Tuning a nanobody against a gammaproteobacterial DUF4102 domain

The surface this nanobody covers runs from a few beta strands, across neighboring loops, to a helical region, and it mixes exposed arginines with aliphatic and aromatic side chains. It belongs to a DUF4102 domain-containing protein from Gammaproteobacteria, and the sequence shown may be just one domain of that protein.

Target: MPLTDTAVRQAKPEDKGYSLSDSAGLSLFVATNGTKAWHFRFKWQEQQPRISLGIYPDISLKDARTRRNQARTITFPDASDPVAEQVQLWD

Starting nanobody: QVQLQESGGGLVQAGGSLRLSCAASGTSVIINGEGWYRQAPGKERELVASIDSDGGTNYADSVKGRFTISRDNAKNTVYLQMNSLKPEDTAVYYCAVFATGPSPSSPLRLYWGQGTQVTVSS

Computed backbone of the complex, before any changes:
């Protein structure tokens, strides 16, 4: 289920870090010290790289989704077609 | 804007080591993630290693145990330590950086270096 602003604001730290999924590769990581970091995970060939999109609340759910959408449109060049590949995401 | 400068490539014999560096410069930016990619002639560019701003790392299976990505935040530089090099590692290595400006509304962008050649002779 997609996150809500309320769910993000009310997420509490636990004994181990955990993640709350939004959609299309975006998640909120809640660290044990209470830091809430936006992560974007995508599929590239056989790999699943991750980038950080910023820290809540400086980066809101809306801002994180905007950055996720920007990341989804990025294409990587290759030797035969330098504009061919896009980031592949899990649903 | 971000400019990326790769260095550390060159010619090395199989079994050898190289350390690539990618220094980021430019206006105030926040680094969201960094990676090293490589492309051999006639092949598609592949992700070799990535590191996010939280220190999480990812490696291609072909380089696990031999390559290490790391970052020096004080120098705004990312490194790729390449050990036990093989002829199959021969490629142009590119660093790539996801970055935003300082404002929450700043767009996320991907920046590429010009590449550095690594050649591993048998």

Numbering runs sequentially along each chain and follows no antibody scheme. All structures and outcomes here are computed from models of the interface, not measured.

At the start, the binder's CDR1 and CDR2 meet the target's strands, its framework lies against the loops, and CDR3 reaches the helical region. Each candidate is compared with the baseline, meaning the best design so far. Mutations are always in the binder.

1. Leu108Ile is predicted to strengthen binding. This CDR3 residue keeps its packing against target Arg67 and Ala71 and its backbone hydrogen bond to Gln70, and now packs against Gln70 as well. The branch nearer the backbone may fit the helix better, even though the binder loses some contacts with target Phe76 and Pro77. Ile108 joins the baseline.

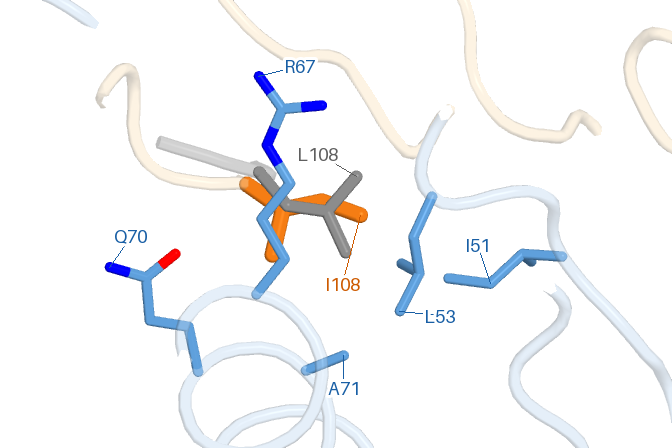
Leu108Ile beside target Arg67, Gln70 and Ala71, with the old side chain gray, the new one orange and target residues blue. These views use one predicted model apiece and draw its polar contacts as dashes; some don't hold up in repeat predictions, and the text doesn't count them.

2. Ser103Thr leaves predicted binding about the same. Either CDR3 residue makes a backbone hydrogen bond with target Arg67, so the extra methyl group seems to have little to offer. Binder Asn32 picks up packing against target Ser52, but the baseline keeps Ser103.

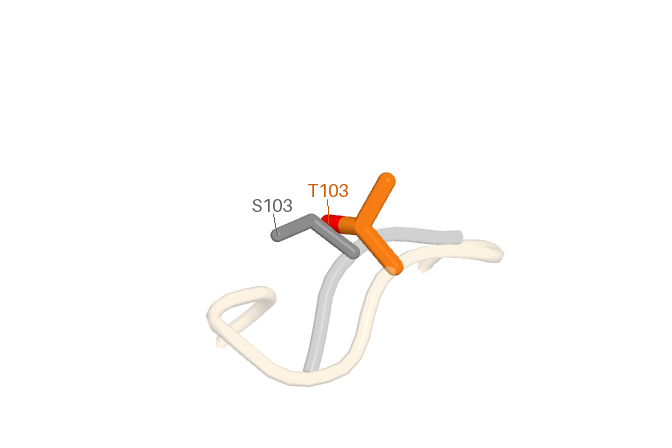
Ser103Thr, with no target residue near enough to be drawn.

3. Ser103Ile+Tyr111Arg is strongly disfavored by the calculation. In the baseline, Ser103 has its backbone bond to target Arg67, while Tyr111, also in CDR3, makes no consistent contact. The candidate yields no reliable binding pose, so neither mutation can be singled out as the cause.

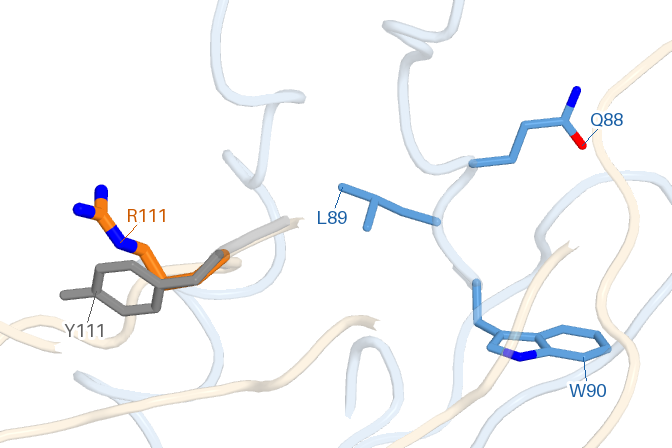
Tyr111Arg near target Gln88, Leu89 and Trp90.

4. Ser106Tyr+Pro107Arg is predicted to weaken binding greatly, and the model cannot place this binder with confidence. Before the change, Ser106 makes a backbone hydrogen bond with target Arg67 and Pro107 only grazes Gln70. Added bulk, a positive charge near Arg67 or the loss of proline's rigidity could each upset this part of CDR3.

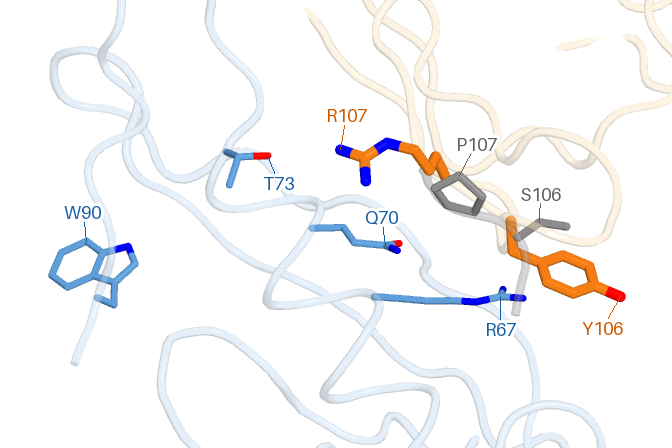
Ser106Tyr+Pro107Arg near target Arg67, Gln70, Thr73 and Trp90.

5. The calculation disfavors Arg109Asp. This CDR3 position makes only glancing contact with target Ile74 before and after the charge reversal, so the contacts do not explain the result. Arg109 stays.

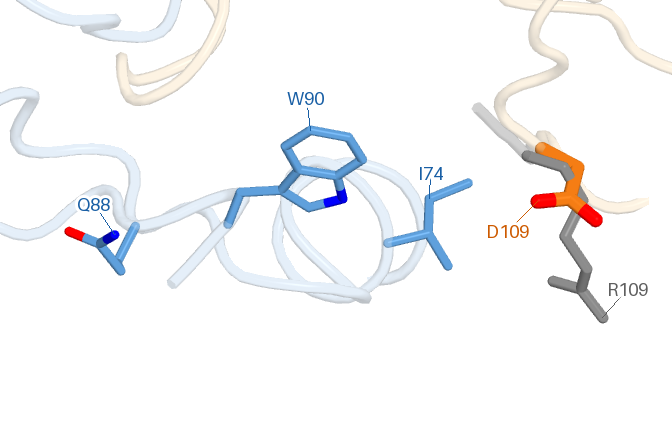
Arg109Asp near target Ile74, Gln88 and Trp90.

6. Asp52Asn is predicted to weaken binding. In CDR2, Asp52 forms a salt bridge with target Arg50 and packs against Arg50 and Ile51. The neutral amide retains only the Arg50 packing, and binder Ser53 loses its hydrogen bond to target Ser52. Since the two side chains are nearly the same size, the missing charge is the likely cause.

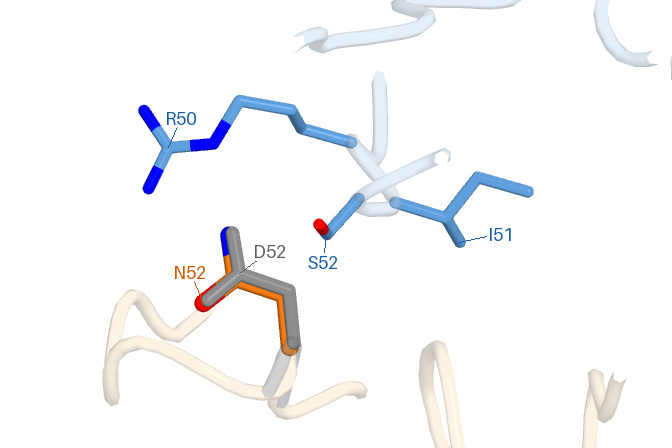
Asp52Asn beside target Arg50, Ile51 and Ser52.

7. Thr100Asn is disfavored by the calculation. Both residues pack against target Arg67 from CDR3, but with asparagine the binder shifts its pose. Threonine's compact, branched shape may seat the loop better than a more polar amide does.

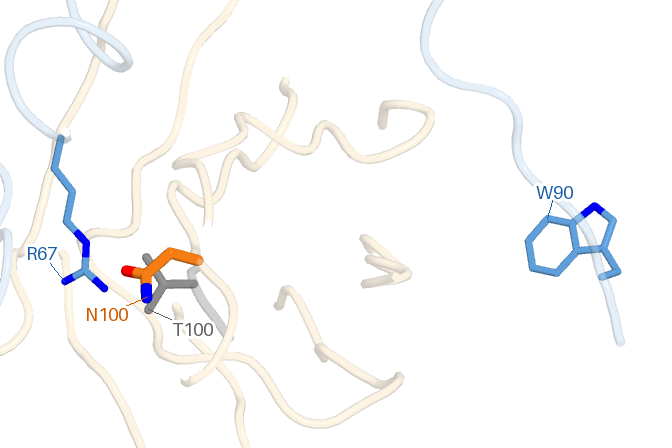
Thr100Asn near target Arg67 and Trp90.

8. Leu110Phe makes no appreciable difference in the calculation. Like the leucine, the ring packs against target Ile74 and finds no further partner. This CDR3 position appears to accept a larger hydrophobic group without gaining from it, and Leu110 remains.

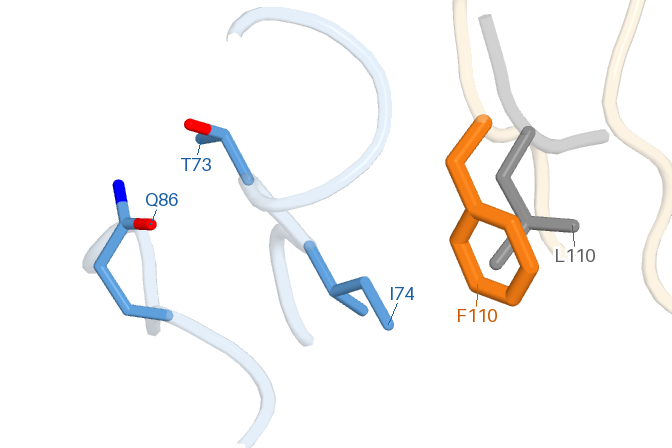
Leu110Phe near target Thr73, Ile74 and Gln86.

9. Gly56Leu+Tyr59Phe is favored by the calculation. Gly56 hardly reaches target Arg50, whereas leucine packs against it, and binder Asp54 gains a salt bridge to the same arginine. Position 59, also in CDR2, just brushes target Gln47 either way. The contacts point toward leucine, which suits arginine's aliphatic stem, but this pair alone cannot assign the credit. Both mutations enter the baseline.

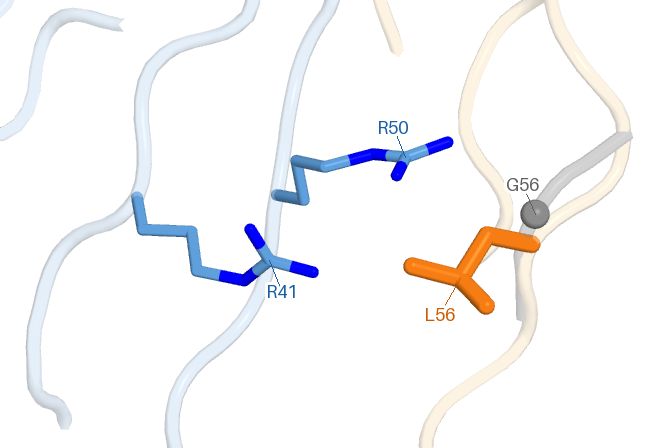
Gly56Leu near target Arg41 and Arg50.

10. With Leu110Ala, binding is predicted to weaken. Alanine still touches target Ile74, but the pose moves. Binder Tyr94 and Trp112 gain packing on target Val83 and Pro77 respectively, while binder Asp52 loses target Ile51 and Phe98 loses Thr75. Given that phenylalanine is tolerated, position 110 probably needs enough bulk to prop the binder in place.

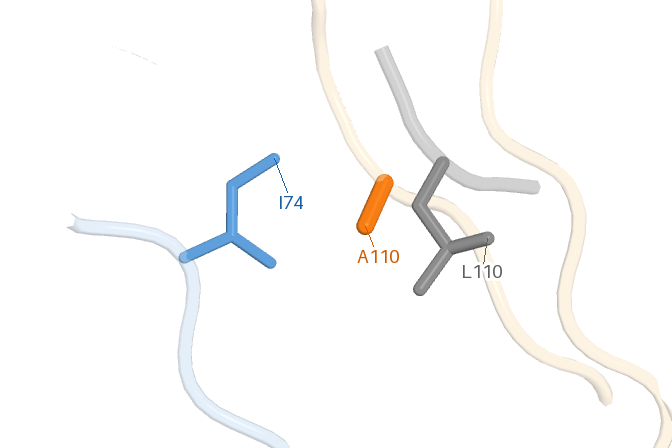
Leu110Ala beside target Ile74.

11. Thr100Glu is heavily disfavored by the calculation. A carboxylate might seem a natural partner for target Arg67, against which the threonine packs, yet no dependable pose emerges. Together with the asparagine result, this suggests that the fit of the side chain matters more here than opposite charge.

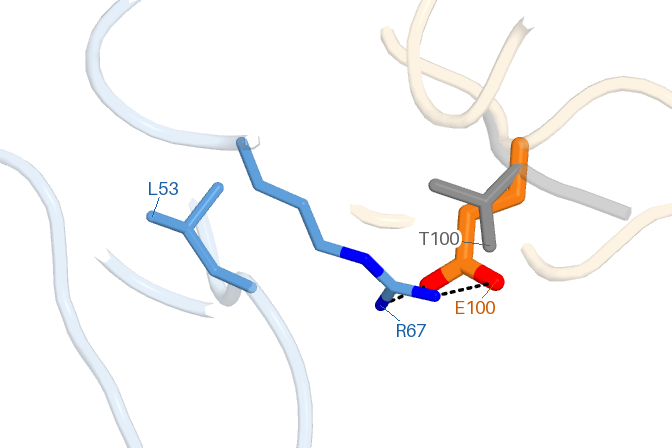
Thr100Glu near target Leu53 and Arg67.

12. Phe98Trp is predicted to strengthen binding. This CDR3 residue sits in a largely hydrophobic patch formed by target Phe42, Ile51, Ile74 and Thr75, where strand, loop and helix meet. Tryptophan keeps those contacts and also reaches Ala71, so its larger ring probably fills the space more completely. Trp98 is carried forward.

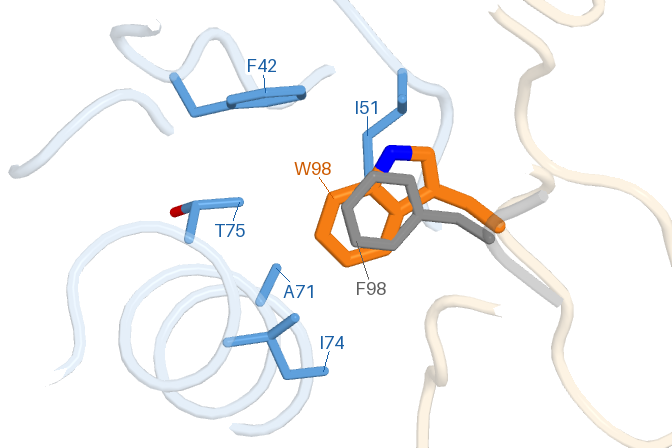
Phe98Trp among target Phe42, Ile51, Ala71, Ile74 and Thr75.

13. Ser106Phe brings a large predicted loss of binding. The serine's backbone hydrogen bond to target Arg67 gives way to a faint contact. Binder Pro104 also loses its backbone bond to Arg67, though it gains packing on target Asp63. The ring seems to disturb the loop shape that presents the backbone to this arginine.

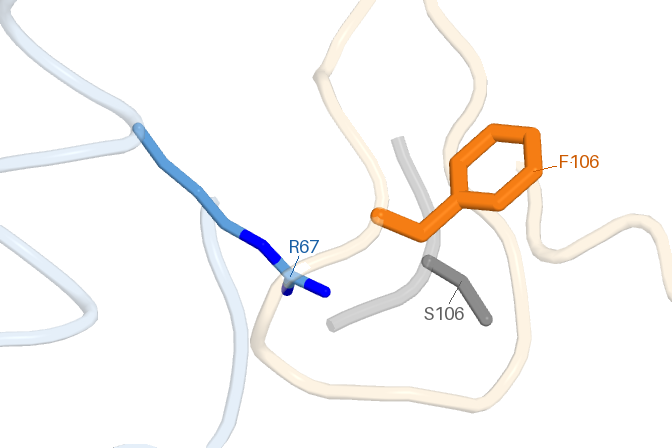
Ser106Phe beside target Arg67.

14. The calculation strongly disfavors Asn32Tyr. In CDR1, Asn32 packs against target Ser52 and hydrogen bonds to its backbone through both main chain and side chain. With tyrosine there is no trustworthy pose to inspect. A large ring probably cannot replace a small amide held so close to the strand.

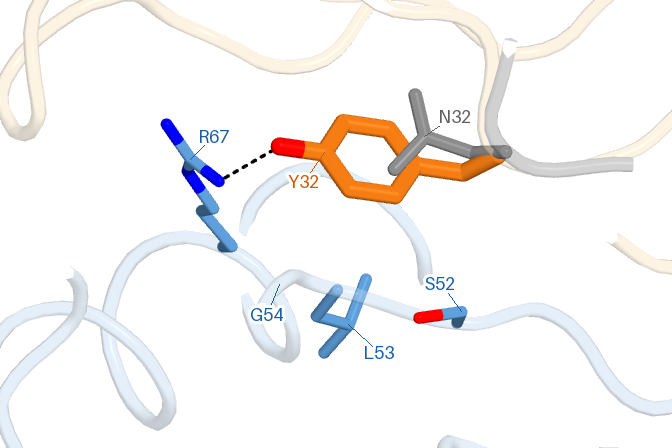
Asn32Tyr near target Ser52, Leu53, Gly54 and Arg67.

15. Trp98Ile is predicted to weaken binding sharply. Of the patch that tryptophan covers, isoleucine reaches only target Ile51. The pose shifts, binder Tyr37 and Asn58 find new packing, and framework Arg45 and Leu47 lose their backbone bonds to target Gln45 and Gln47. Hydrophobicity alone appears insufficient without the breadth of an aromatic ring.

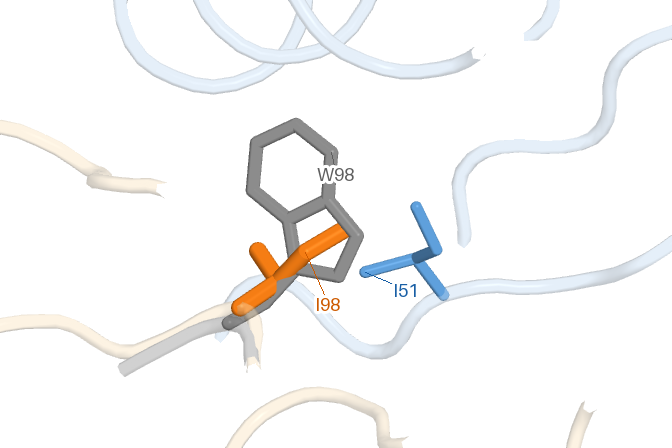
Trp98Ile beside target Ile51, with the old binder laid onto the new pose.

16. Ser106Tyr, now on its own, is strongly disfavored by the calculation. As with phenylalanine, the backbone bond to target Arg67 disappears. In the shifted pose, binder Leu110 and Trp112 reach target Phe76, but Ala60 loses its bond to target Gln47 and Trp98 loses Thr75. The tyrosine could therefore account for candidate 4's result, although Pro107Arg remains untested alone.

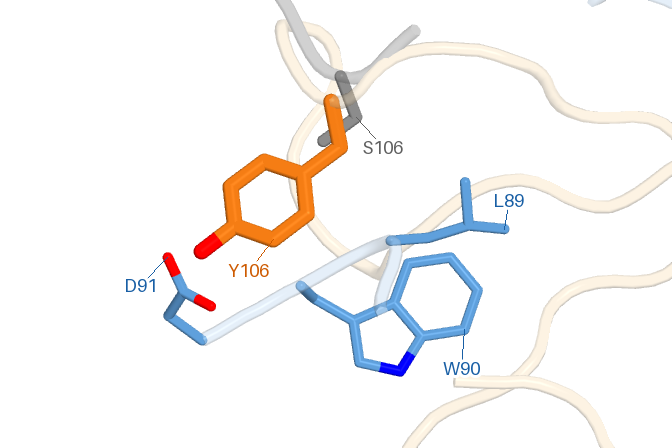
Ser106Tyr near target Leu89, Trp90 and Asp91, with the old binder laid onto the new pose.

17. Leu56Gly is predicted to weaken binding. Going back to glycine removes the packing against target Arg50 and leaves no stable contact at this position. Because binder Phe59 stays in place, this isolates the leucine and supports its role in candidate 9's gain.

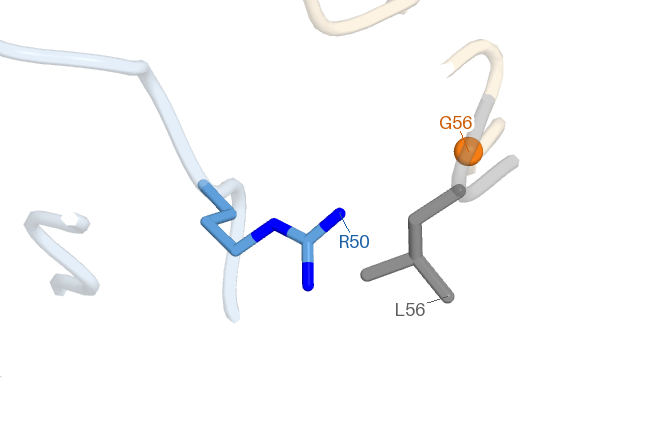
Leu56Gly beside target Arg50.

18. Asp52Glu+Leu56Met is disfavored by the calculation. Glutamate keeps the salt bridge and packing with target Arg50 but loses Ile51, and methionine only skims Arg50. Binder Glu44 gains a hydrogen bond to target Gln45, while Asp54 and Ala60 lose theirs to target His39 and Gln47. Keeping the charge does not preserve the fit, though either mutation could be responsible.

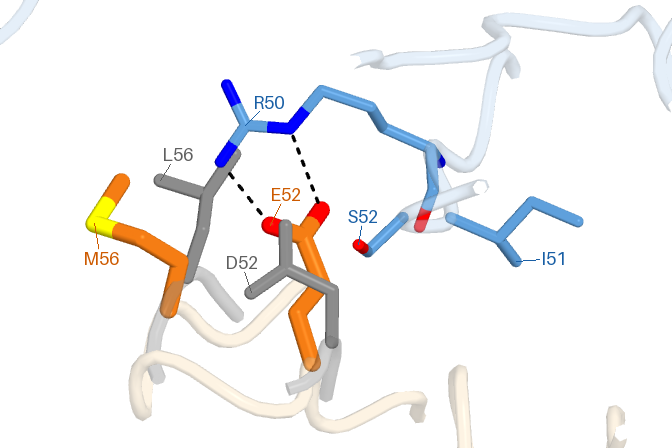
Asp52Glu+Leu56Met beside target Arg50, Ile51 and Ser52.

19. For Ser50Ala, the prediction is weaker binding. This CDR2 serine has only a marginal contact with target Pro49, yet removing its hydroxyl shifts the pose. Binder Asn58 and Ala60 gain packing on target Trp44, while Tyr37 loses it and Arg45 and Leu47 lose their backbone bonds to the target. The serine may help shape the binder's own surface, since its direct contact explains little.

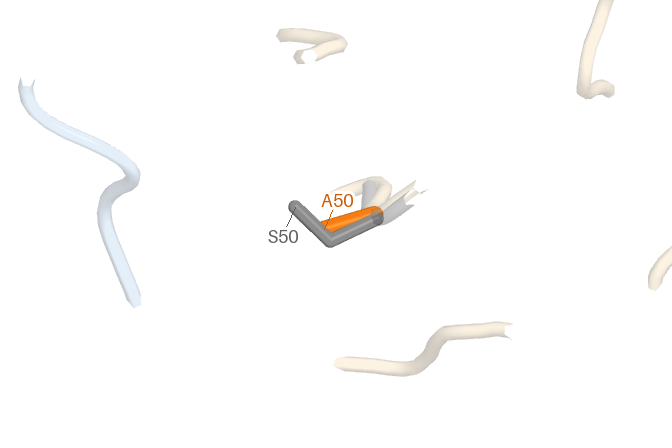
Ser50Ala, with the old binder laid onto the new pose and no target residue near enough to be drawn.

The best design overall is candidate 12, which carries Gly56Leu+Tyr59Phe+Phe98Trp+Leu108Ile. The calculation favors it over the starting nanobody by a wide margin, although confidence in its modelled interface is only moderate.

Final nanobody: QVQLQESGGGLVQAGGSLRLSCAASGTSVIINGEGWYRQAPGKERELVASIDSDGLTNFADSVKGRFTISRDNAKNTVYLQMNSLKPEDTAVYYCAVWATGPSPSSPIRLYWGQGTQVTVSS

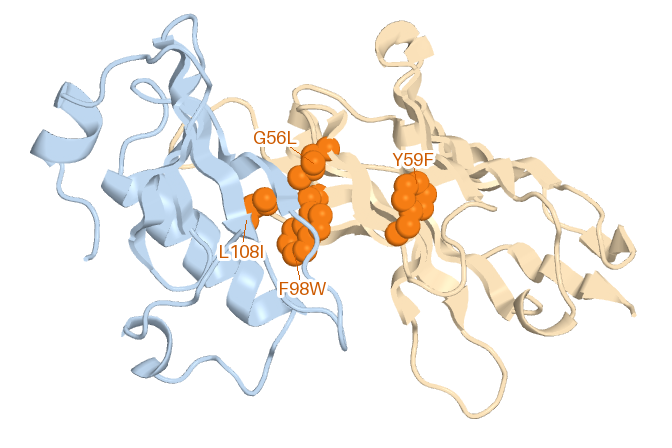
The final complex, with the target pale blue, the binder pale orange and the side chains that differ from the start as orange spheres.

So what does this target want from a binder? The predictions favor a broad aromatic side chain at binder position 98, with tryptophan the best of those tried, to cover target Phe42, Ile51, Ala71, Ile74 and Thr75. Along the helix, they favor isoleucine at 108 and a sizable hydrophobic residue, leucine or phenylalanine, at 110.

The target's arginines call for different treatment. At Arg50, the calculation favors charge together with packing, supplied by binder Asp52, Asp54 and Leu56. At Arg67, it favors a CDR3 loop that offers backbone hydrogen bonds from Ser103, Pro104 and Ser106, with compact Thr100 alongside. Threonine is tolerated at 103.

The modelled interface also rests on binder Asn32 against target Ser52, and on backbone bonds from framework Arg45, Leu47 and Ala60 to target Gln45 and Gln47. The predictions argue against aromatic rings at binder positions 32 and 106, smaller side chains at 56, 98 and 110, asparagine or glutamate at 100, and neutralizing Asp52. They also favor keeping binder Ser50 and Arg109, even though both make little contact with the target.